Scientist: The target is a BspA family leucine-rich repeat surface protein from Prevotellaceae: CSALTKLDVTNFDTRNVTNIGYMFYCCSALTKLDLTNFDTRNVTDMSGMFVGCSALTMLDVTNFDTRNVTDMKLMFYGCSSLTELDLRSFDTSNVIYMDLMFVNCSSLTELDLTNFDTKNVTGMYGMFINCSSLTELDLTSFDTRNVSKMDEMFRNCSSLTELDLTSFDTRNVTEIDDMFSGCSSLTTLHCNDERIRQAYKMSGR

The starting nanobody, numbered sequentially, is: QVQLVESGGGLVQAEGSLRLSCLVSGDTSNWIAIGWYRQAPGKQREFVARIELYDLTSYADSVRGRFTISKDNSKKTLYLQMGSLQPEDTAVYYCRLREDGGYWGQGTQVTVSS

Predicted complex (target, then binder):
Amino acid sequence: CSALTKLDVTNFDTRNVTNIGYMFYCCSALTKLDLTNFDTRNVTDMSGMFVGCSALTMLDVTNFDTRNVTDMKLMFYGCSSLTELDLRSFDTSNVIYMDLMFVNCSSLTELDLTNFDTKNVTGMYGMFINCSSLTELDLTSFDTRNVSKMDEMFRNCSSLTELDLTSFDTRNVTEIDDMFSGCSSLTTLHCNDERIRQAYKMSGR
Amino acid sequence: QVQLVESGGGLVQAEGSLRLSCLVSGDTSNWIAIGWYRQAPGKQREFVARIELYDLTSYADSVRGRFTISKDNSKKTLYLQMGSLQPEDTAVYYCRLREDGGYWGQGTQVTVSS
């Protein structure tokens, strides 16, 4: 898929598909993708769906029905040319895995996740690695009570100046290393959790 | 179950080189990343280098240009080639594989003397 600059999927019938993981893997020359005919109501696995779609400047997923999705690992990994990404239509209430979801989304200046329901999420490893153009990130809606993996979550978010993690709870977290490595502009952290505060103090950001 | 066994550590002079190996065994079909971490006495364990899905590689800034991560799938082995070693690189180096459960090796000591 790496040489394609245009891909027509308007006749692709997804009504009975449960797994669309890695469907557009490494479509690195693709600048546009029309997904308006996708019916994702039965999809449970969207992991890696857009890995390496580094030439897309726009991606419209607002018609996706994500209510049955449990796996969003790597979904937008390497979508490095996207300047915006509207996920307000996503229902994440059944999602368990968000590991590496936005790695190298390095052209996004904002990302609205206030509609995300993370109560069932266990994996947040590296979720925002190299989101280096984000200047703010509102995670006050996140429920991290079931999260076990939180390591490297904000690695190289080098433009964030302030981060409010007062909603975060590490009661079940077993992996927390390097949460703030490379957050060179992050001078203000709002957090009551002692392990996260320690990771912030000990970082060489 | 996955097992990770590191080797190749030891004592080396400053500016010297070492190659670390990590032999991987078990079912790794669900892996998402494999890499190296290190921990100096009294310090937090820190990221060194990793290979993620689709052969994407990442390095800590402190080792970029001096260390090279690679793997040989036929030998099921992950490597870390360390060059231009400095006393600050002295640490126990751990191999790590990520999937639903995280796996760590037991570590191998690297000591860089002046």
């Amino acid at each position: 898929c790496s040489a394609l600059t245009k891909l027509d999927v308007t006749n692709f019938d997804t009504r009975n598909v449960t797994n669309i993981g890695y469907m557009f893997y490494c479509c690195s020359a693709l600048t546009k993708l029309d997904l308006t005919n996708f019916d994702t109501r039965n999809v449970t696995d969207m992991s890696g769906m857009f890995v390496g779609c580094s030439a897309l400047t726009m991606l419209d997923v607002t018609n996706f029905d994500t209510r049955n999705v449990t796996d969003m690992k790597l979904m937008f990994y390497g979508c490095s040319s996207l300047t915006e990404l509207d996920l307000r239509s996503f229902d994440t209430s059944n999602v368990i895995y968000m590991d590496l979801m936005f790695v190298n989304c390095s052209s996004l200046t904002e990302l609205d996740l206030t509609n995300f329901d993370t109560k069932n999420v266990t994996g947040m490893y590296g979720m925002f690695i190299n989101c280096s153009s984000l200047t703010e990130l509102d995670l006050t809606s996140f429920d991290t009570r079931n999260v076990s993996k939180m390591d490297e979550m904000f690695r190289n978010c080098s433009s964030l100046t302030e981060l409010d993690l007062t909603s975060f709870d590490t009661r079940n977290v077993t992996e927390i290393d390097d949460m703030f490595s490379g957050c060179s502009s992050l001078t203000t952290l709002h957090c009551n959790d002692e392990r996260i505060r320690q990771a912030y103090k000990m970082s060489g950001r | 179950q996955v097992q990770l066994v590191e080797s190749g550590g030891g004592l080396v002079q400053a500016e010297g080189s070492l190659r670390l190996s990590c032999l991987v065994s078990g079912d790794t079909s669900n892996w998402i990343a494999i890499g190296w971490y290190r921990q100096a006495p009294g310090k937090q364990r820190e990221f060194v280098a990793r290979i993620e899905l689709y052969d994407l590689t990442s390095y800590a800034d402190s080792v970029r240009g001096r260390f090279t991560i690679s793997k040989d799938n036929s030998k099921k082995t992950l490597y870390l080639q360390m060059g231009s070693l400095q006393p600050e690189d002295t640490a126990v180096y751990y191999c790590r594989l990520r999937e639903d459960g995280g796996y760590w090796g037991q570590g191998t000591q690297v000591t860089v003397s002046s």

Colleague: Every structure here, and every gain, loss or tie in binding, is computed rather than measured.

Scientist: The binder's Asp100, in CDR3, rests against target Tyr97. Will the target be bound less tightly after D100Y?

Colleague: Yes, less tightly, by prediction. No reliable binding pose emerges, perhaps because the ring is too bulky here. The starting design stays.

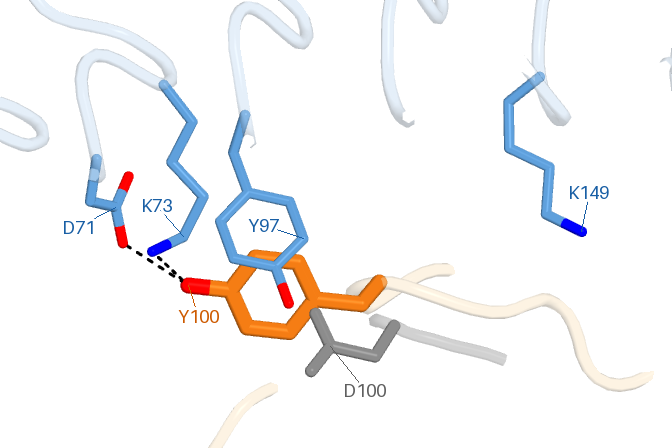
D100Y near target Lys73 and Tyr97, with the old side chain gray, the new one orange and target residues blue. In every panel, a dashed line is a polar contact in that particular model; only those that persist from model to model count as bonds in the text.

Scientist: In CDR3, Arg96 forms salt bridges with target Asp151 and Glu175, while Arg98 pairs with target Asp151 and touches Tyr125 and Lys149. If R96N/R98T were made, would binding suffer?

Colleague: Yes, predicted binding would suffer, and the pose becomes uncertain. Removing two positive charges facing an acidic patch is the likely cause, though their shares cannot be separated.

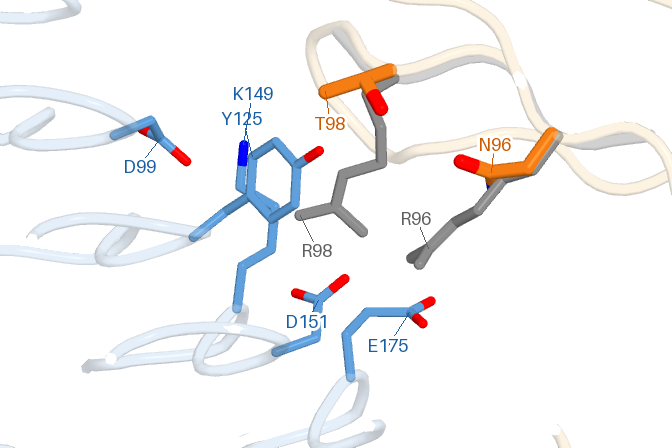
R96N/R98T laid onto the earlier pose, near target Asp151 and Glu175.

Scientist: In CDR2, Glu52 touches and hydrogen-bonds to target Tyr77, and Tyr54 lies against target Tyr22 and Tyr25. Should E52D/Y54F bind worse than the best design so far?

Colleague: No, it is predicted to bind better, so both substitutions are kept. The pose shifts: Asp52 retains the Tyr77 bond, and Phe54 nestles among target Tyr25, Val51, Leu74 and Tyr77. Binder Arg50 gains a salt bridge to target Asp151, and binder Ser58 replaces Tyr37 in bonding to target Glu152. A ring without its hydroxyl may suit the hydrophobic patch, but the shorter acid could matter too.

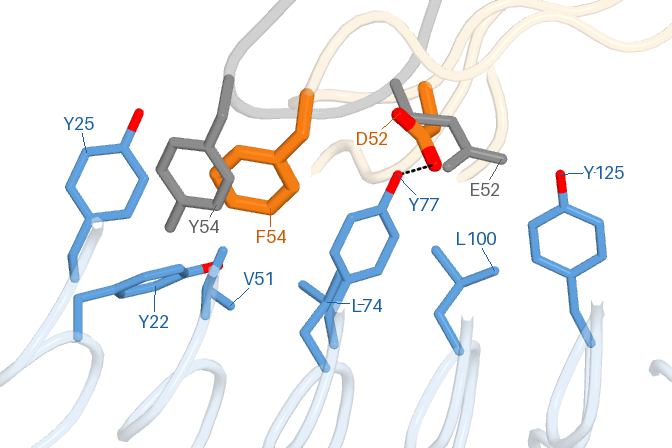
E52D/Y54F with target Tyr25, Val51, Leu74 and Tyr77.

Scientist: Binder Arg50 now touches target Tyr125 and pairs with Asp151 and Glu152, while binder Glu99's backbone bonds to target Lys149. Would R50F/E99D hurt the binder's grip?

Colleague: Yes, it would weaken modelled binding, leaving no dependable pose. Phenylalanine cannot replace those salt bridges, a plausible cause, although E99D may contribute.

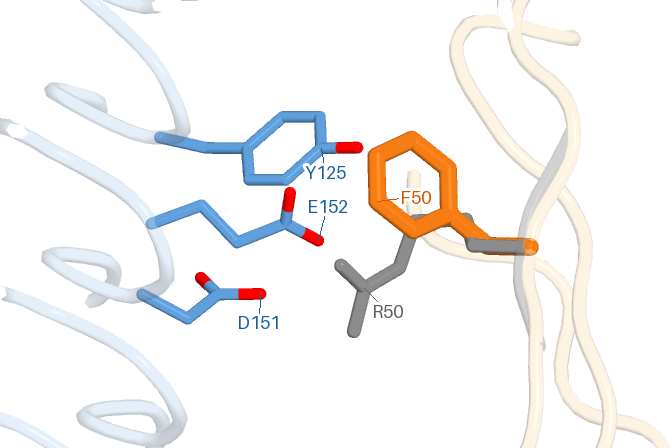
R50F laid onto the earlier pose, beside target Tyr125, Asp151 and Glu152.

Scientist: In CDR2, Leu56 touches target Ile129, and Ser58 hydrogen-bonds to target Glu152. Will the target be held less tightly after L56I/S58G?

Colleague: Yes, less tightly in the prediction, with the binder's placement unclear. Glycine lacks the bonding hydroxyl and isoleucine branches closer to the backbone, so either could unsettle the loop.

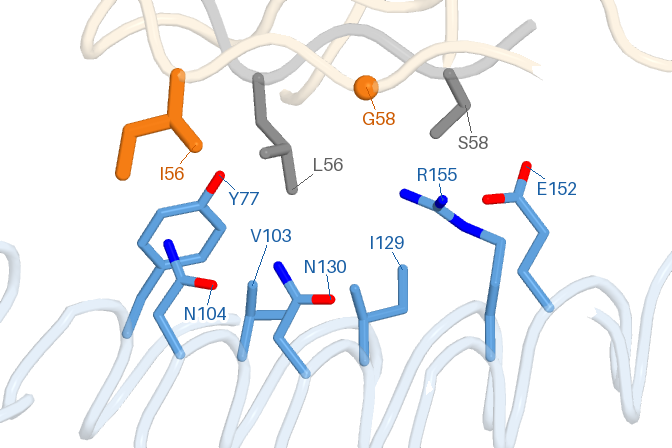
L56I/S58G near target Ile129, Glu152 and Arg155.

Scientist: If L56R alone replaced that leucine beside target Ile129, would binding suffer?

Colleague: Yes, computed binding would suffer badly. No convincing pose appears. A long, charged side chain is probably a poor partner for hydrophobic Ile129.

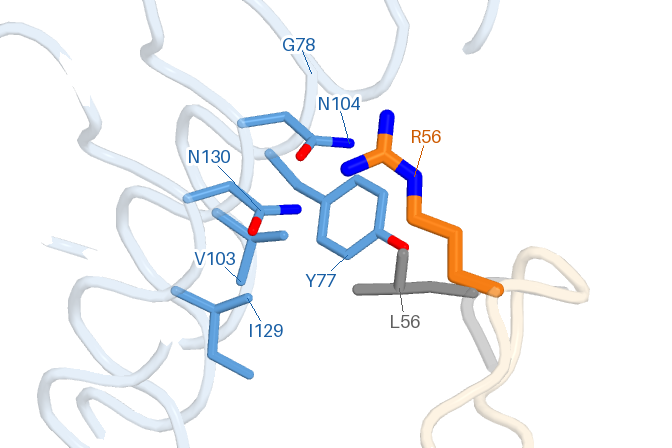
L56R laid onto the earlier pose, near target Val103, Ile129 and Asn130.

Scientist: Binder Asp100 currently touches and hydrogen-bonds to target Tyr97. Should D100M bind worse than the best design so far?

Colleague: Yes, far worse by prediction, and without a trustworthy pose. Methionine is longer and largely nonpolar, so it likely gives up the hydrogen bond and fits poorly.

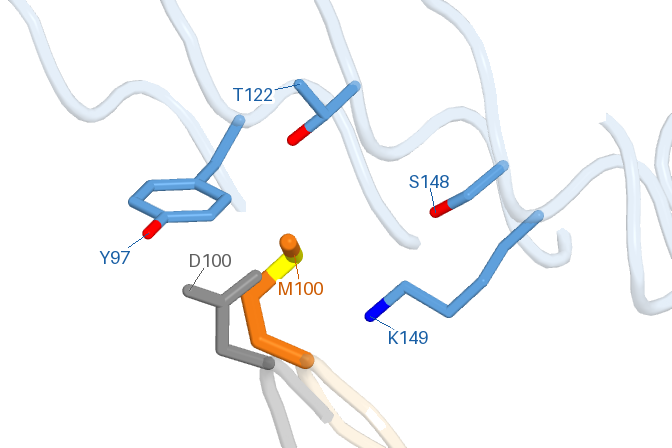
D100M laid onto the earlier pose, near target Tyr97 and Lys149.

Scientist: Binder Asp52 bonds to target Tyr77, and binder Leu56 meets target Ile129. Would D52H/L56A hurt the grip?

Colleague: Yes, it would greatly weaken predicted binding. The pose is unresolved. Histidine may disrupt the bond and alanine may fall short of Ile129, but neither can be blamed alone.

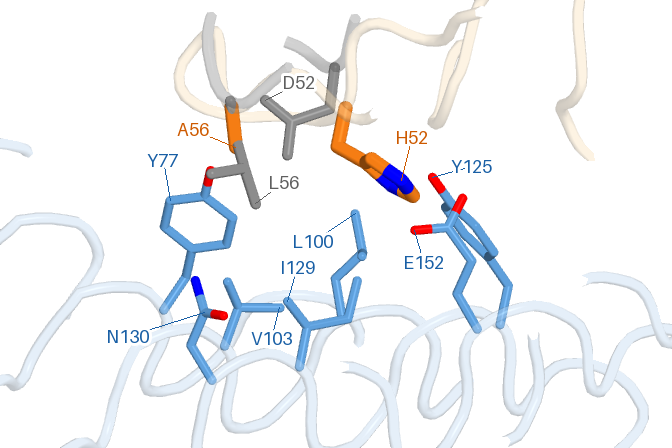
D52H/L56A laid onto the earlier pose, near target Tyr77 and Ile129.

Scientist: Binder Arg98 pairs with target Asp151 and touches Glu175 and the similarly charged Lys149. Will the target be bound less tightly after R98L?

Colleague: No, about equally tightly in the model, so Arg98 stays. The binder adopts a different pose, with Leu98 against target Tyr125. New packing and relief from repulsion may offset the lost salt bridge.

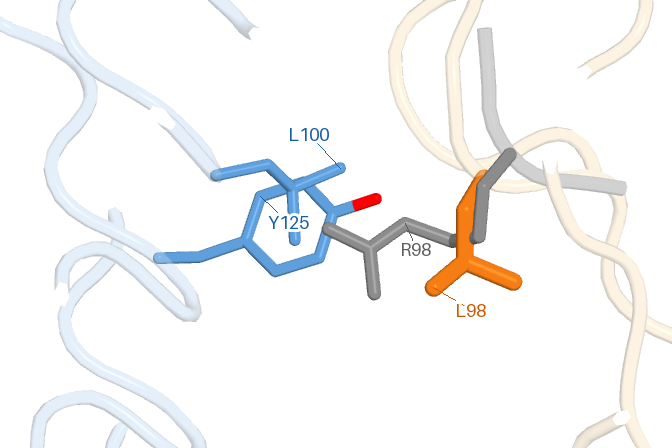
R98L near target Leu100 and Tyr125, with the old binder laid onto the new pose.

Scientist: If F54Y/R98Q were made, changing both the ring on target Tyr25, Val51, Leu74 and Tyr77 and the arginine paired with target Asp151, would binding suffer?

Colleague: Yes, predicted binding would suffer severely, with no settled pose. Burying a hydroxyl may be costly, and glutamine may lose the salt bridge without supplying leucine's packing. Their separate effects are unknown.

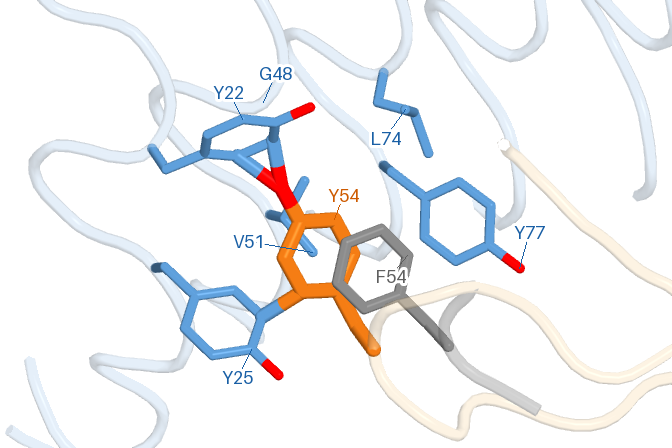
F54Y among target Tyr25, Val51, Leu74 and Tyr77.

Scientist: F54Q/S58L removes that same ring from its patch, along with the serine bonded to target Glu152. Should it bind worse than the best design so far?

Colleague: Yes, it is expected to bind worse. Gln54 hydrogen-bonds to target Tyr25 and touches Val51 and Tyr77, while Leu58 meets target Ile129 and Arg155. These contacts apparently cannot repay the lost ring and serine bond, and binder Arg50 also loses its bridge to target Asp151.

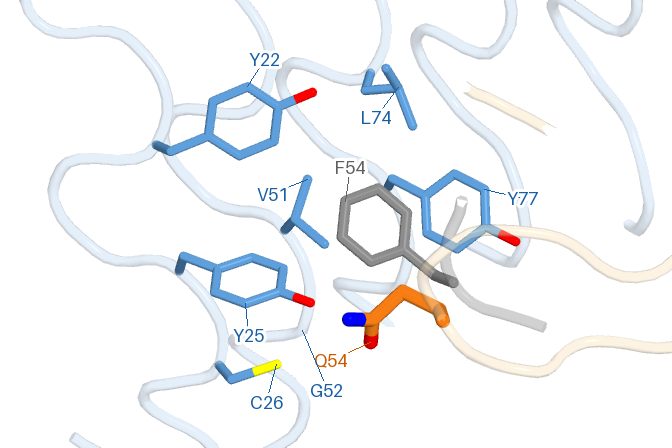
F54Q near target Tyr25, Val51 and Tyr77.

Scientist: Would D100N, changing the aspartate that bonds to target Tyr97, hurt the binder's grip?

Colleague: No, it would improve the predicted grip, and it is carried forward. Asn100 still touches Tyr97 but now hydrogen-bonds to target Lys73. Elsewhere, binder Arg64 no longer sits close to the like charge of target Arg155. A neutral amide of similar size seems to suit this spot.

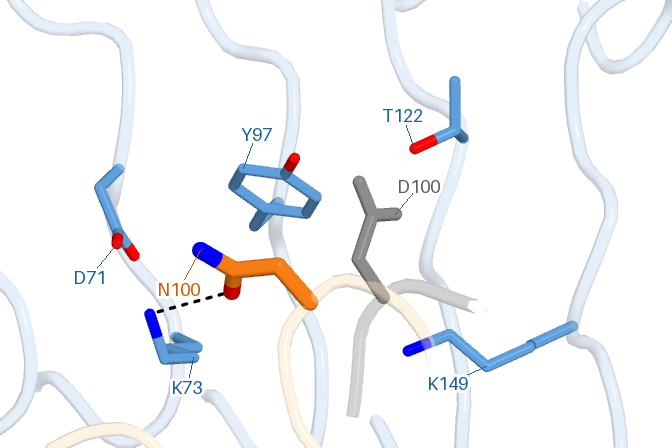
D100N beside target Asp71, Lys73 and Tyr97.

Scientist: Binder Phe54 still contacts target Tyr25, Val51, Leu74 and Tyr77. Will binding be less tight after F54I?

Colleague: Yes, much less tight, as computed. Ile54 loses target Leu74 and picks up Cys26, and the pose shifts, moving binder Tyr37's hydrogen bond from target Glu175 to Glu152. The patch seems to need a flat ring as well as hydrophobicity.

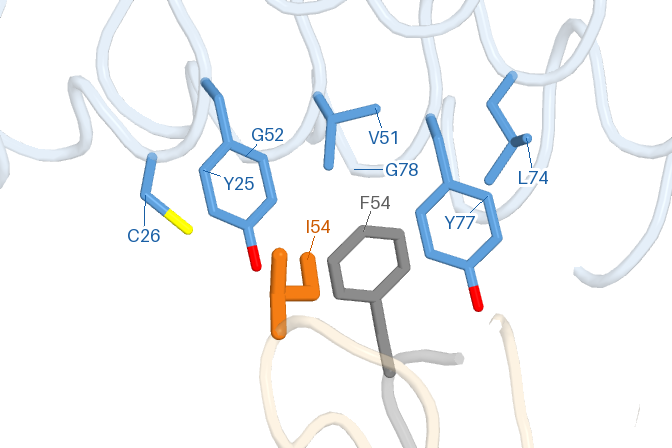
F54I among target Tyr25, Cys26, Val51, Leu74 and Tyr77.

Scientist: Binder Asn100 bonds to target Lys73 and leans on Tyr97. If N100F were made, would binding suffer?

Colleague: Yes, modelled binding would suffer greatly, and no clear pose remains. Phenylalanine cannot make that hydrogen bond and, like tyrosine and methionine, may be too large.

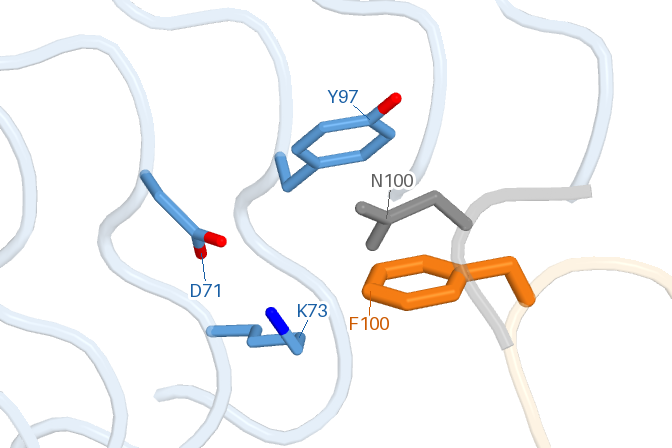
N100F near target Asp71, Lys73 and Tyr97.

Scientist: Gly102, in CDR3, has no lasting contact with the target. Should G102D bind worse than the best design so far?

Colleague: No, it is predicted to bind far better, and it is kept. Asp102 forms a salt bridge with target Lys149, which loses its bond to binder Glu99's backbone. Binder Ile32 also reaches target Leu74. The new charge pair probably drives the gain.

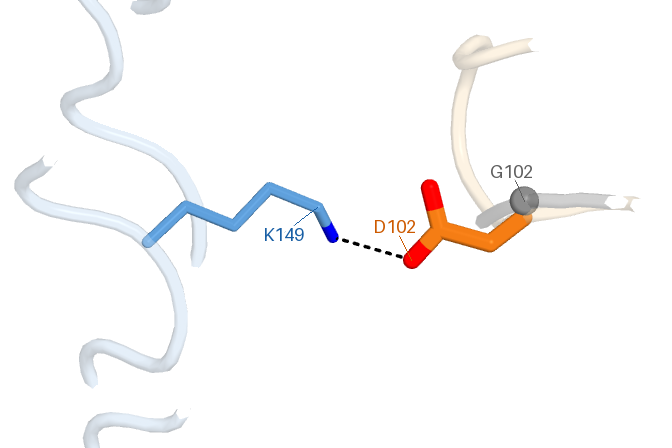
G102D with target Lys149.

Scientist: Trp31, in CDR1, makes no consistent target contact. Would W31A hurt the grip?

Colleague: Yes, it would weaken computed binding. Ala31 makes no steady contact either, and binder Arg98 stops touching target Lys149. The contacts do not really explain the loss, though tryptophan might support the loops.

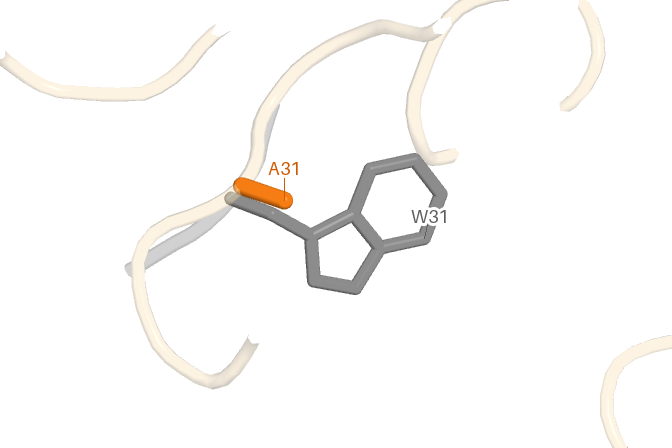
W31A, with no target residue close enough to be drawn.

Scientist: Will the target be bound less tightly after N100R replaces the asparagine contacting target Lys73 and Tyr97?

Colleague: Yes, far less tightly, by prediction. Arg100 keeps the Tyr97 contact and forms salt bridges with target Asp45 and Asp71, but lies close to positive Lys73. Repulsion and bulk probably outweigh the new bridges.

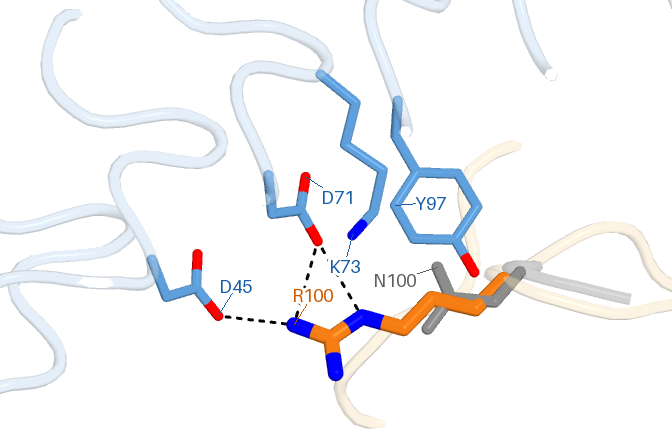
N100R among target Asp45, Asp71, Lys73 and Tyr97.

Scientist: Which design is best overall?

Colleague: The one carrying E52D/Y54F/D100N/G102D, predicted to bind far better than the start, with a confidently modelled interface: QVQLVESGGGLVQAEGSLRLSCLVSGDTSNWIAIGWYRQAPGKQREFVARIDLFDLTSYADSVRGRFTISKDNSKKTLYLQMGSLQPEDTAVYYCRLRENGDYWGQGTQVTVSS

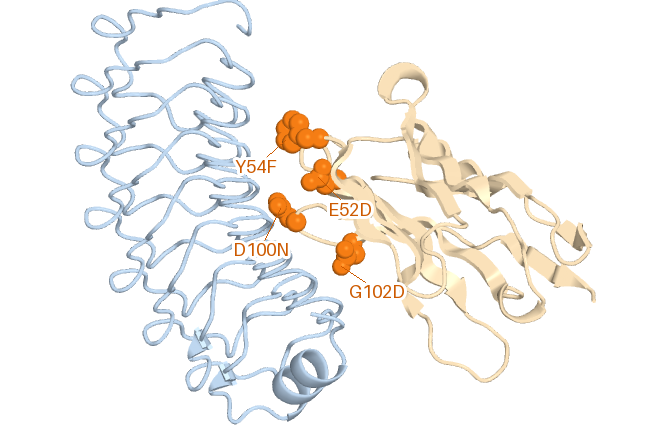
The final complex, with the target pale blue, the binder pale orange and the side chains that differ from the start as orange spheres.

Scientist: What does this target want from a binder?

Colleague: The predictions favor matching charges: binder Arg50, Arg96 and Arg98 facing the target's acidic Asp151, Glu152 and Glu175, and an aspartate at 102 for target Lys149. Arg98 appears negotiable, since leucine does about as well in another pose.

They also favor well-fitted hydrophobic contacts: phenylalanine at 54 for target Tyr25, Val51, Leu74 and Tyr77, and leucine at 56 for target Ile129. Binder Ile32, never varied, adds packing around target Leu74, Leu100 and Tyr125. Small polar side chains complete the interface, with binder Asp52 bonding to target Tyr77, Ser58 to target Glu152 and Arg155, and Asn100 to target Lys73.

On the binder, the predictions argue against large side chains at 100, arginine at 56, replacing Phe54, removing both CDR3 arginines together, and trimming Trp31 just because it makes no steady contact.